The surface this minibinder covers takes in a short helix, the neighboring strands and several loops, including a long one toward the target's C terminus. The target is a TNase-like domain-containing protein from Nitrobacteraceae, or possibly one domain of it.

Target sequence: MKSLGGVVLALMLAFCSGSLRAEPITAAEITVVDGDTIDARGQRYRMIGYDTPEVATPRRKVGSDERAVALLAKERLAELLHSGALDLAEVPCSCSKSALSKGTCNHGRKCAILSLDGKNVGATLISEELAVPYVCSATRCPPMPNWQRILEQQMKAH

Starting design, 90 residues: MRIELKDLTEEDLKKLALMILEIQGKLIEVYKENKKIKPDDIQYGYGFNKDGKPYILDIFKNEEKLKENPEAKEKVDKIIKEAIEEFLSQ

The predicted pose of the binder on its target:
């Protein structure tokens, strides 16, 4: 009988890591959920510092203009993933101690920074009017952006 | 480091947010180079007024851990200082 059990055990040890602190990542490892949310390596991440419009949400009605820009932001993020070297860093979410302890912080998502060639992807989306700044303290965030109003104001400026 | 955010226009708030994103993006290279320095070792503290707008920015660093890692400390301090100086110069 050959000792195949040792090989299996060694492979299981290769996955022991707390190493998503800032590591290279490939586009193939990422599923874009929307312009500010990705799935990577079995974890859903909210990318901090910016907000994109919603495609759909159970919390409110999403108008057609907002949905259209949300799809553009999602598509743009997907394009950016293929344009250079990516790094993903897990970072603390902005939540109360109570939400952190109960696991309700950020709807159960982790928080991250995704960089492209050393630059936060959020800066690109903001410059292209596909996102707005959304900066939180350690425990509190501003009110969620009102995308209907933002898009109306953007259309007036153009 | 503490920055008072009085009398900010909408453009100033956008510049502030872009400064934070720039710092965070550049710090990713530090985290890649030095696995002992973690994102939670550099945190941002904001005070928000009644309208939900920031009025104070503090940047907190784990100075003890940074002192143990002088090359990382130098890069972190440089990244933050240069970004803030550029923001303040507008």
């Amino acid at each position: 009988m050959k000792s195949l059990g040792g090989v299996v055990l060694a492979l299981m040890l290769a996955f022991c890591s707390g190493s998503l602190r800032a590591e290279p990542i490939t586009a193939a490892e990422i599923t874009v959920v929307d312009g500010d949310t990705i799935d990577a390596r079995g974890q859903r991440y909210r990318m901090i510092g910016y907000d994109t419009p919603e495609v759909a949400t159970p919390r409110r009605k999403v108008g057609s203009d907002e949905r259209a820009v949300a799809l553009l932001a999602k598509e743009r993020l997907a394009e950016l993933l293929h344009s250079g070297a990516l790094d993903l860093a897990e970072v603390p979410c902005s939540c109360s101690k109570s939400a952190l302890s109960k696991g309700t912080c950020n709807h159960g998502r982790k928080c991250a920074i995704l960089s492209l060639d050393g630059k936060n992807v959020g800066a690109t989306l903001i410059s292209e009017e596909l996102a707005v700044p959304y900066v939180c303290s350690a425990t509190r965030c501003p009110p969620m952006p009102n995308w209907q109003r933002i898009l109306e104001q953007q259309m007036k400026a153009h | 480091m503490r920055i008072e955010l009085k009398d900010l226009t909408e453009e100033d708030l956008k510049k502030l947010a872009l400064m934070i994103l720039e710092i965070q993006g550049k710090l990713i290279e530090v985290y890649k180079e030095n696995k002992k320095i973690k994102p939670d070792d550099i945190q941002y503290g904001y005070g928000f007024n009644k309208d939900g707008k920031p009025y104070i920015l503090d940047i907190f660093k784990n100075e003890e851990k940074l002192k143990e890692n002088p090359e990382a400390k130098e890069k972190v301090d440089k990244i933050i200082k240069e970004a803030i100086e550029e923001f303040l110069s507008q």

Each candidate makes one substitution in the incumbent, the best design so far, and is compared with it. Structures and binding changes alike are computed rather than measured, with each outcome reflecting how a structure prediction model rates that variant's interface.

## Candidate 1: K36->D

Binder K36 sits in a loop and has no lasting contact with the target. What does reversing its charge with K36->D do?

Prediction: The candidate scores below the starting design, which stays. The model cannot place the binder with confidence, and no direct contact of the lysine explains why.

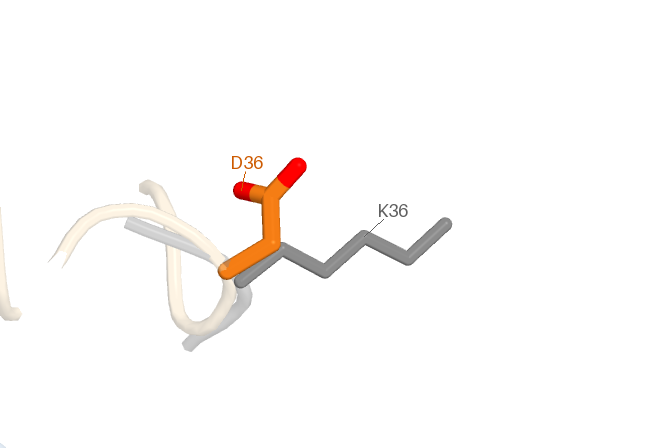
K36->D, with the old side chain gray and the new one orange; target residues, blue in close-ups, are too distant to appear here. Here and below, any dashes link polar atoms that lie close in one sampled model; some don't hold up in repeat predictions, and the text doesn't count them.

## Candidate 2: Y31->E

Y31, on the binder's first helix, rests against target A22. How does Y31->E fare?

Prediction: It is a far poorer predicted binder, with no reliable pose. A charged carboxylate is probably a poor replacement for an aromatic ring against a small nonpolar residue.

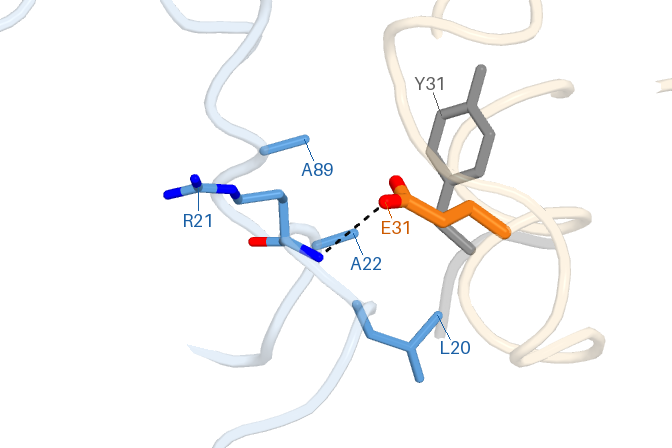
Y31->E beside target L20, R21, A22 and A89.

## Candidate 3: K38->I

Binder loop residue K38 only grazes target R21. What happens when K38->I makes it hydrophobic?

Prediction: The candidate scores far below the incumbent, and its placement becomes uncertain. So faint a contact hardly explains the drop, though the loop itself may prefer a flexible polar residue.

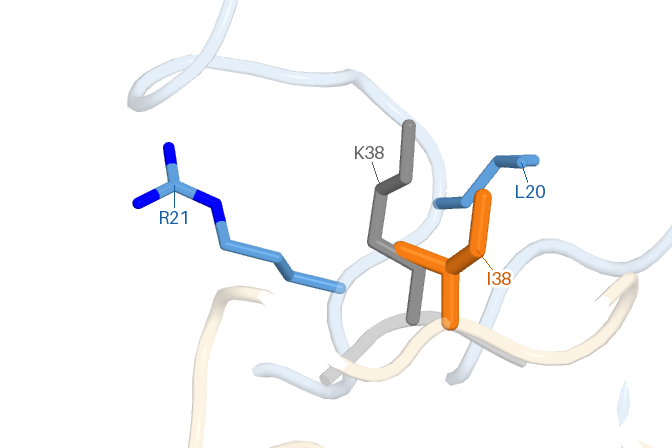
K38->I near target L20 and R21.

## Candidate 4: A17->G

On the binder's first helix, A17 lies against target P133. What comes of removing its methyl group with A17->G?

Prediction: This is a better predicted binder, and A17->G is carried forward. G17 just brushes target P133 and V135, while binder K32 loses contact with target P24. Glycine usually costs helix stability, so the gain may come from leaving more room for the target's loop.

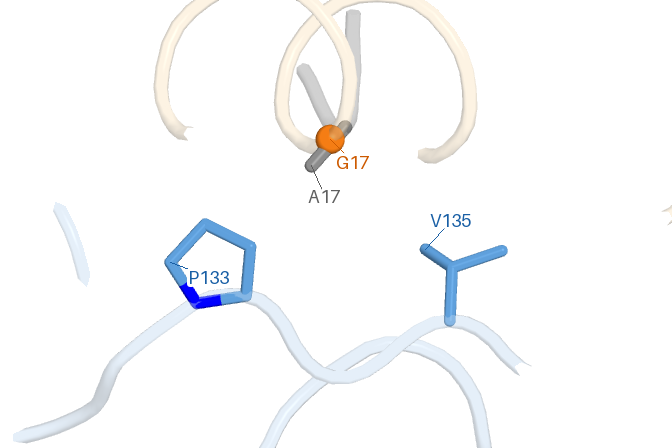
A17->G with target P133 and V135.

## Candidate 5: I28->Q

Binder I28, further along that helix, meets target strand residues D87, A89 and I113. How does the polar substitution I28->Q compare?

Prediction: It scores far below the incumbent, and no dependable pose emerges. The nonpolar side chains of target A89 and I113 likely offer an amide little in return for the water it must shed.

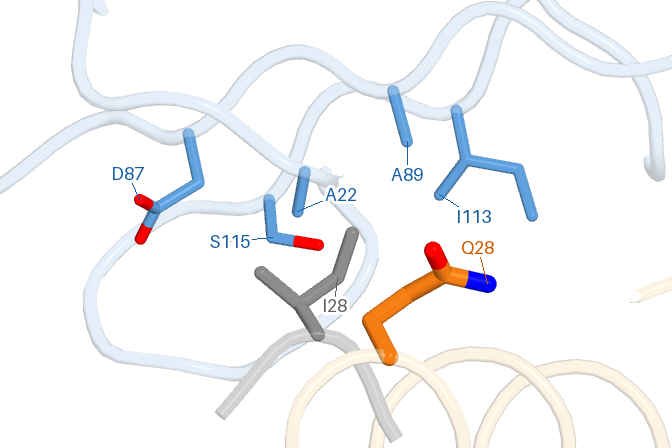
I28->Q among target A22, D87, A89, I113 and S115.

## Candidate 6: K32->N

K32, on the binder's first helix, touches target A22 and D87 and forms a salt bridge with the latter. What does the shorter, neutral side chain of K32->N do?

Prediction: Predicted binding is much poorer. N32 keeps only the A22 contact, and the binder shifts. Binder Q24 loses its hydrogen bond to target N120, and binder I28 and E29 part from D87. The salt bridge may help hold the helix in register.

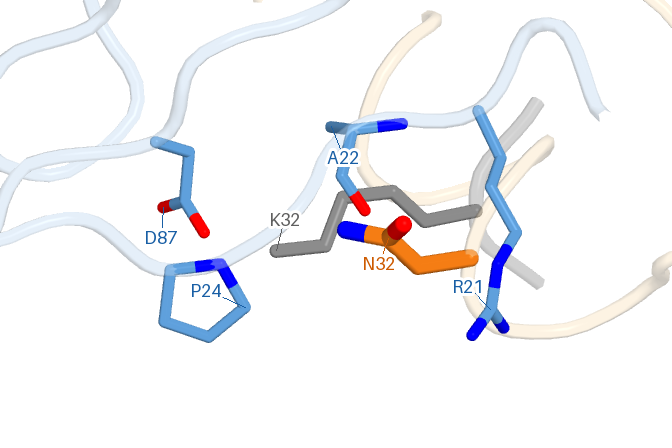
K32->N with target R21, A22, P24 and D87.

## Candidate 7: G45->S

G45, in the binder's second strand, skims target C136 and S137. What follows when G45->S adds a small side chain?

Prediction: The candidate scores below the incumbent. S45 makes fuller contact with target S137, but the added bulk may crowd the loop or restrict a backbone shape that glycine allows.

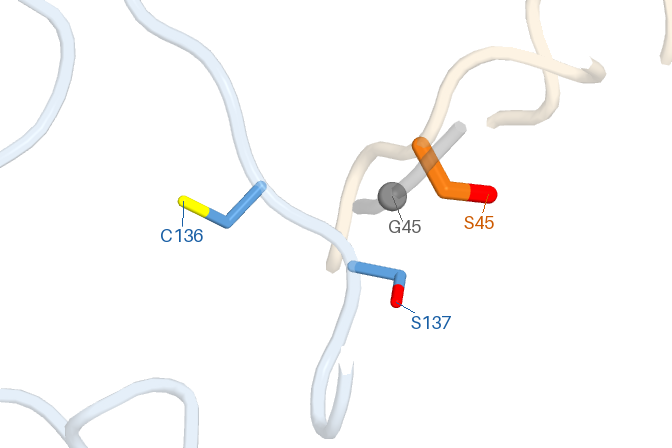
G45->S next to target C136 and S137.

## Candidate 8: F48->Q

Binder loop residue F48 leans on target P142. How does trading the ring for an amide, F48->Q, turn out?

Prediction: It scores above the incumbent, so F48->Q joins A17->G. Q48 has no persistent target contact, and binder I28 loses touch with target A89. These losses do not explain the gain; perhaps a polar residue lets the binder's loop settle more comfortably.

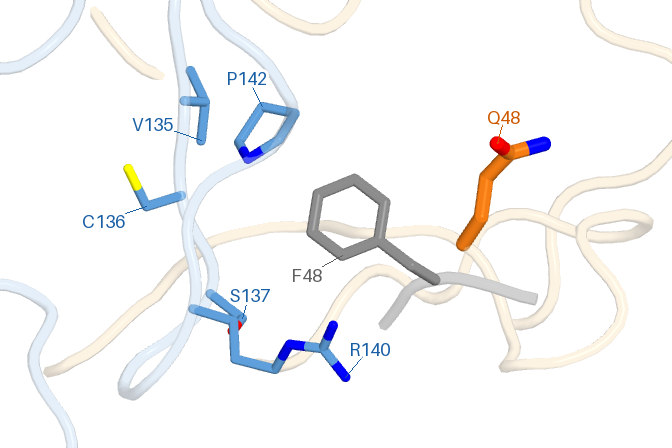
F48->Q with target V135, C136, S137, R140 and P142.

## Candidate 9: I42->V

I42, in the binder's second strand, does not consistently reach the target. Does trimming one carbon with I42->V matter?

Prediction: Yes, the result is a far poorer predicted binder. V42 also stays off the target, and binder K14 gains a contact with target I126. The interface gives no clear reason, so the cause may be looser packing within the binder.

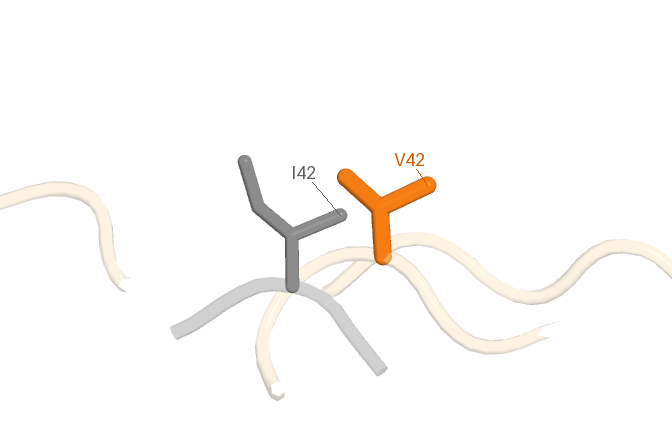
I42->V, with no target residue near enough to draw.

## Candidate 10: I28->L

In the incumbent's first helix, I28 now contacts target A22, D87 and I113. What does its isomer do in I28->L?

Prediction: The two score about the same, and the incumbent stays. L28 keeps those partners and adds target A89. Set beside the glutamine result, this suggests that hydrophobic character matters more here than exact branching.

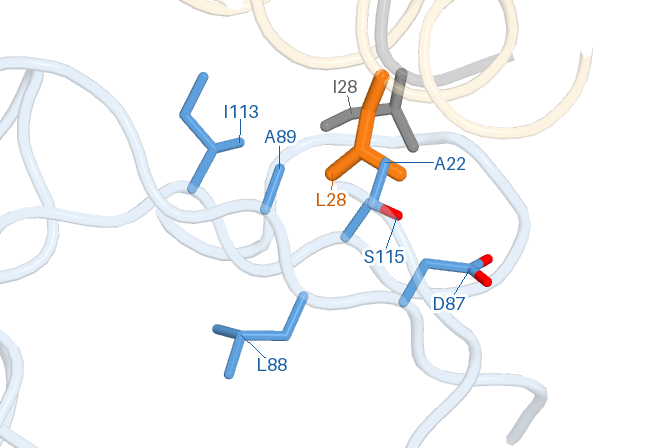
I28->L among target A22, D87, L88, A89, I113 and S115.

## Candidate 11: K73->V

K73 belongs to the binder's third helix and has no regular partner on the target. What is the effect of K73->V?

Prediction: The candidate lands far below the incumbent. V73 has no partner either, so contacts leave this unexplained. Valine is a weaker helix former than lysine and might unsettle the fold.

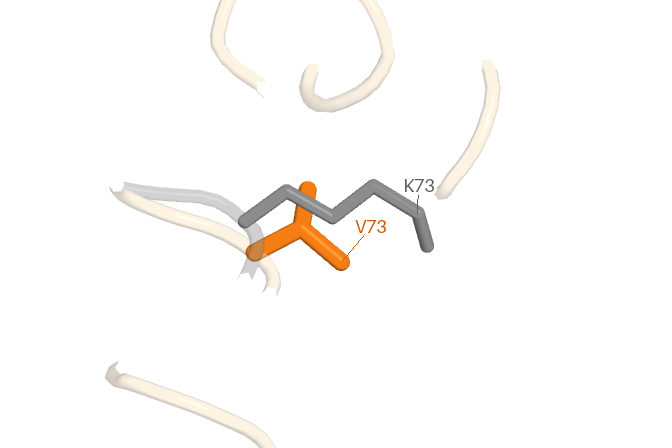
K73->V, with no target residue within drawing range.

## Candidate 12: E29->Q

E29, on the binder's first helix, sits close to another negative charge, target D87. What happens when E29->Q neutralizes it?

Prediction: Predicted binding is essentially unchanged, and E29 stays. Q29 removes the like-charge pairing but makes no lasting contact of its own, suggesting that the repulsion costs little.

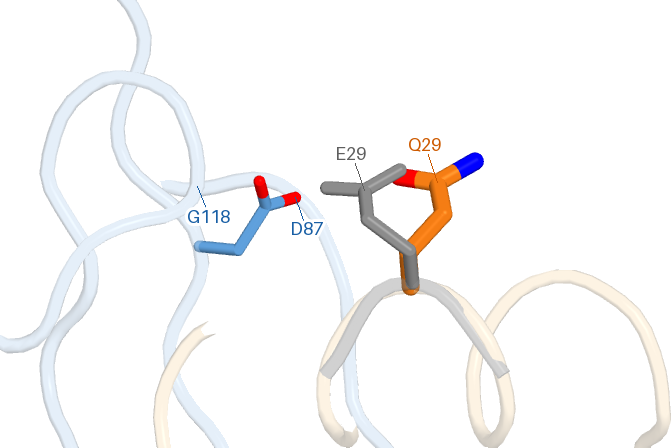
E29->Q near target D87 and G118.

## Candidate 13: K32->E

Binder K32 still reaches from its helix to target A22 and pairs with the charge of D87. How does the reversal K32->E fare?

Prediction: It is a much poorer predicted binder, and the model finds no convincing placement. Glutamate cannot form that salt bridge and probably repels D87 as well.

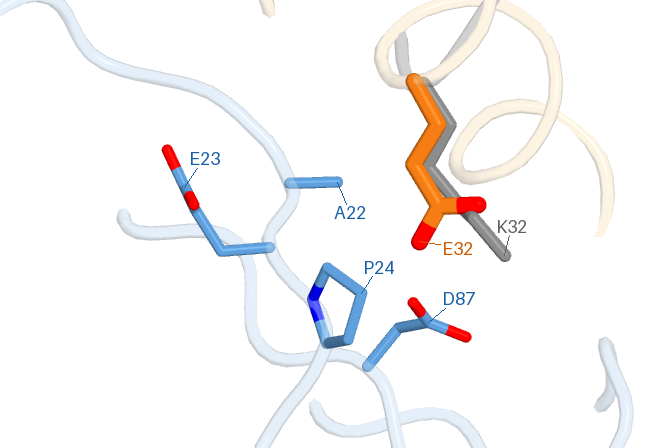
K32->E with target A22, E23, P24 and D87.

## Candidate 14: Y44->I

Y44, in the binder's second strand, makes only glancing contact with target I113 and C136. What does the smaller, branched side chain of Y44->I bring?

Prediction: The candidate scores above the incumbent and replaces it, giving A17->G/Y44->I/F48->Q. I44 only brushes target V135 and C136, but binder Y46 gains a backbone-to-backbone hydrogen bond with V135 and a contact with target P142. Binder P39 leaves target L20, and binder R2 comes near the like charge of target R140. Isoleucine favors strands and may help align this one with the target's loop.

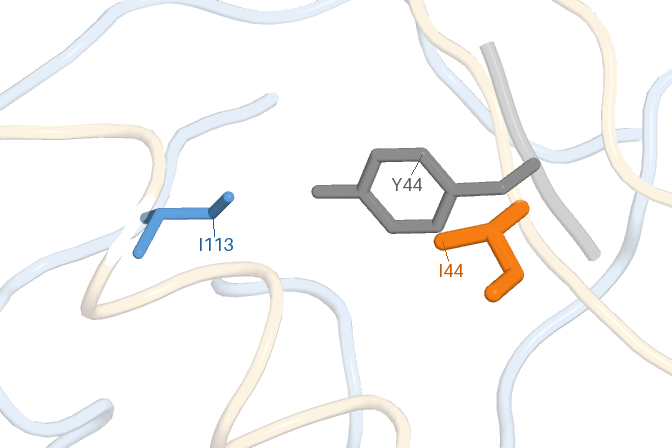
Y44->I beside target I113.

## Candidate 15: L21->R

L21, on the binder's first helix, nestles against target G49, N120, G122 and A123. What happens with the long, charged side chain of L21->R?

Prediction: It scores far below the incumbent, with no trustworthy pose. This patch at the start of the target's helix probably has neither room for arginine nor a partner for its charge.

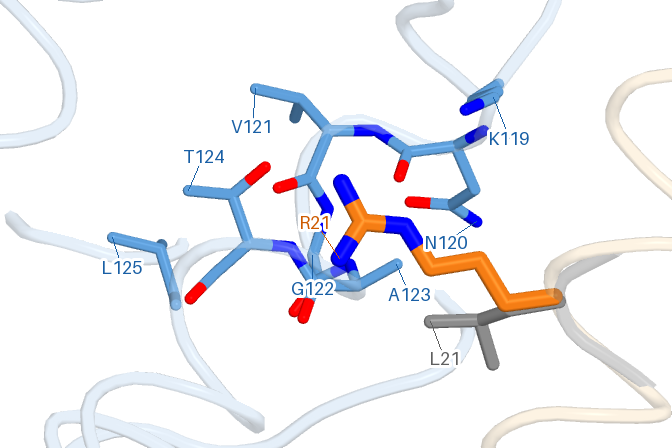
L21->R laid onto the earlier design's pose, with target K119, N120, V121, G122, A123, T124 and L125.

## Candidate 16: L21->Y

Binder L21 covers the same patch of target G49, N120, G122 and A123. How does an uncharged aromatic, L21->Y, compare?

Prediction: This too is a far poorer predicted binder, and its position on the target is uncertain. Both replacements are larger and more polar than leucine, which points to a snug site suited to a compact hydrophobe.

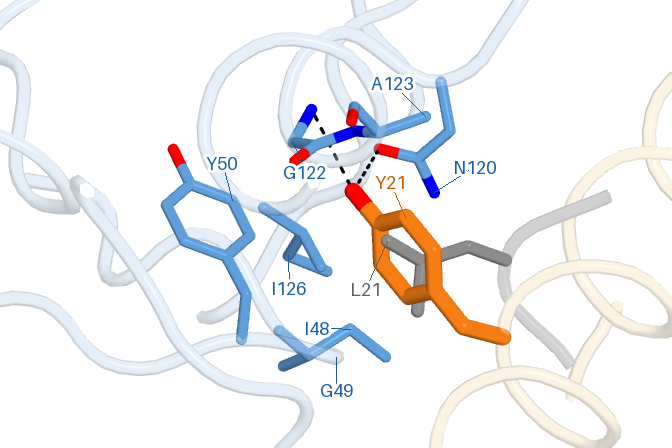
L21->Y among target I48, G49, Y50, N120, G122, A123 and I126.

## Candidate 17: K32->V

Binder K32 supplies both a contact with target A22 and the helix's salt bridge to D87. What does the small hydrophobe of K32->V do?

Prediction: The candidate scores below the incumbent. V32 scarcely reaches A22, binder I28 loses A22 and D87, and binder E29 is no longer near D87. Every replacement tried here removes the positive charge and lowers predicted binding, consistent with a role for the salt bridge.

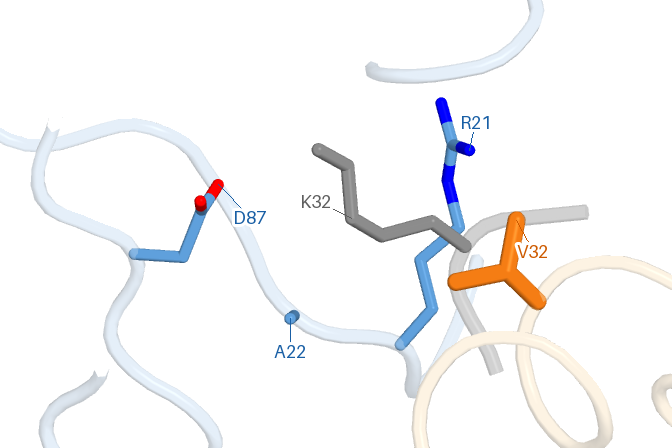
K32->V with target R21, A22 and D87.

## Candidate 18: K35->E

Binder loop residue K35 lightly touches target A22, next to target R21. What comes of flipping its charge with K35->E?

Prediction: It is a poorer predicted binder, and the incumbent stays. E35 lies against R21 and forms a salt bridge with it, but binder I28 and K32 no longer press against target D87, and E29 is no longer near it. The new pairing may draw the helix away from more useful contacts.

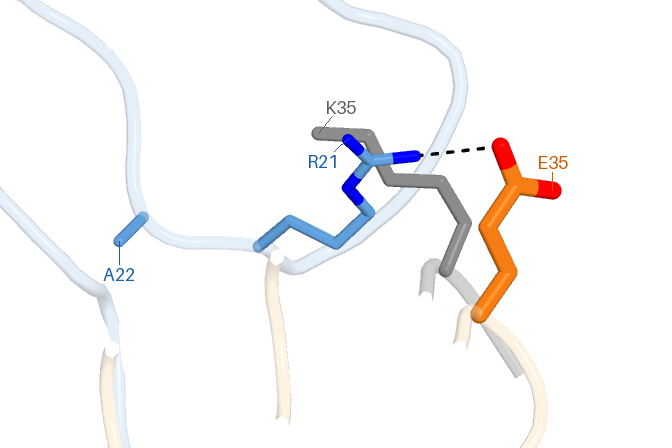
K35->E near target R21 and A22.

## The best design

The top design of the series is candidate 14, A17->G/Y44->I/F48->Q, which scores far above the start.

Final sequence: MRIELKDLTEEDLKKLGLMILEIQGKLIEVYKENKKIKPDDIQIGYGQNKDGKPYILDIFKNEEKLKENPEAKEKVDKIIKEAIEEFLSQ

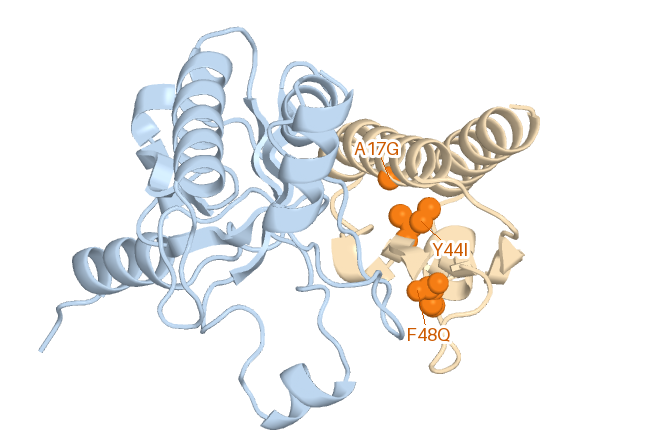
The whole final complex, with the target pale blue, the binder pale orange and the side chains changed by A17->G/Y44->I/F48->Q as orange spheres.

## What this target wants

In the confidently modelled final interface, the binder's first helix carries much of the contact. The predictions favor leucine at binder position 21 against target G49, N120, G122 and A123, isoleucine or leucine at 28 against target I113, and lysine at 32 to pair with target D87. They prefer glycine to alanine at 17 and tyrosine to glutamate at 31, while 29 accepts glutamate or glutamine. Binder K14 and L18 cover target I126, and binder Q24 hydrogen bonds to target N120, though these positions are untested.

The target's long loop is the other anchor. Binder Y46 makes a backbone hydrogen bond to target V135, and binder D58 hydrogen bonds to target S137 and forms a salt bridge with R140. Neither is varied, but around Y46 the predictions favor isoleucine at 44, glycine at 45 and glutamine at 48.

The predictions disfavor larger, more polar side chains at binder position 21, an amide at 28 and loss of the charge at 32. They also favor keeping binder K35, K36, K38, I42 and K73: these have little or no direct contact with the target, yet the substitution tried at each lowers predicted binding.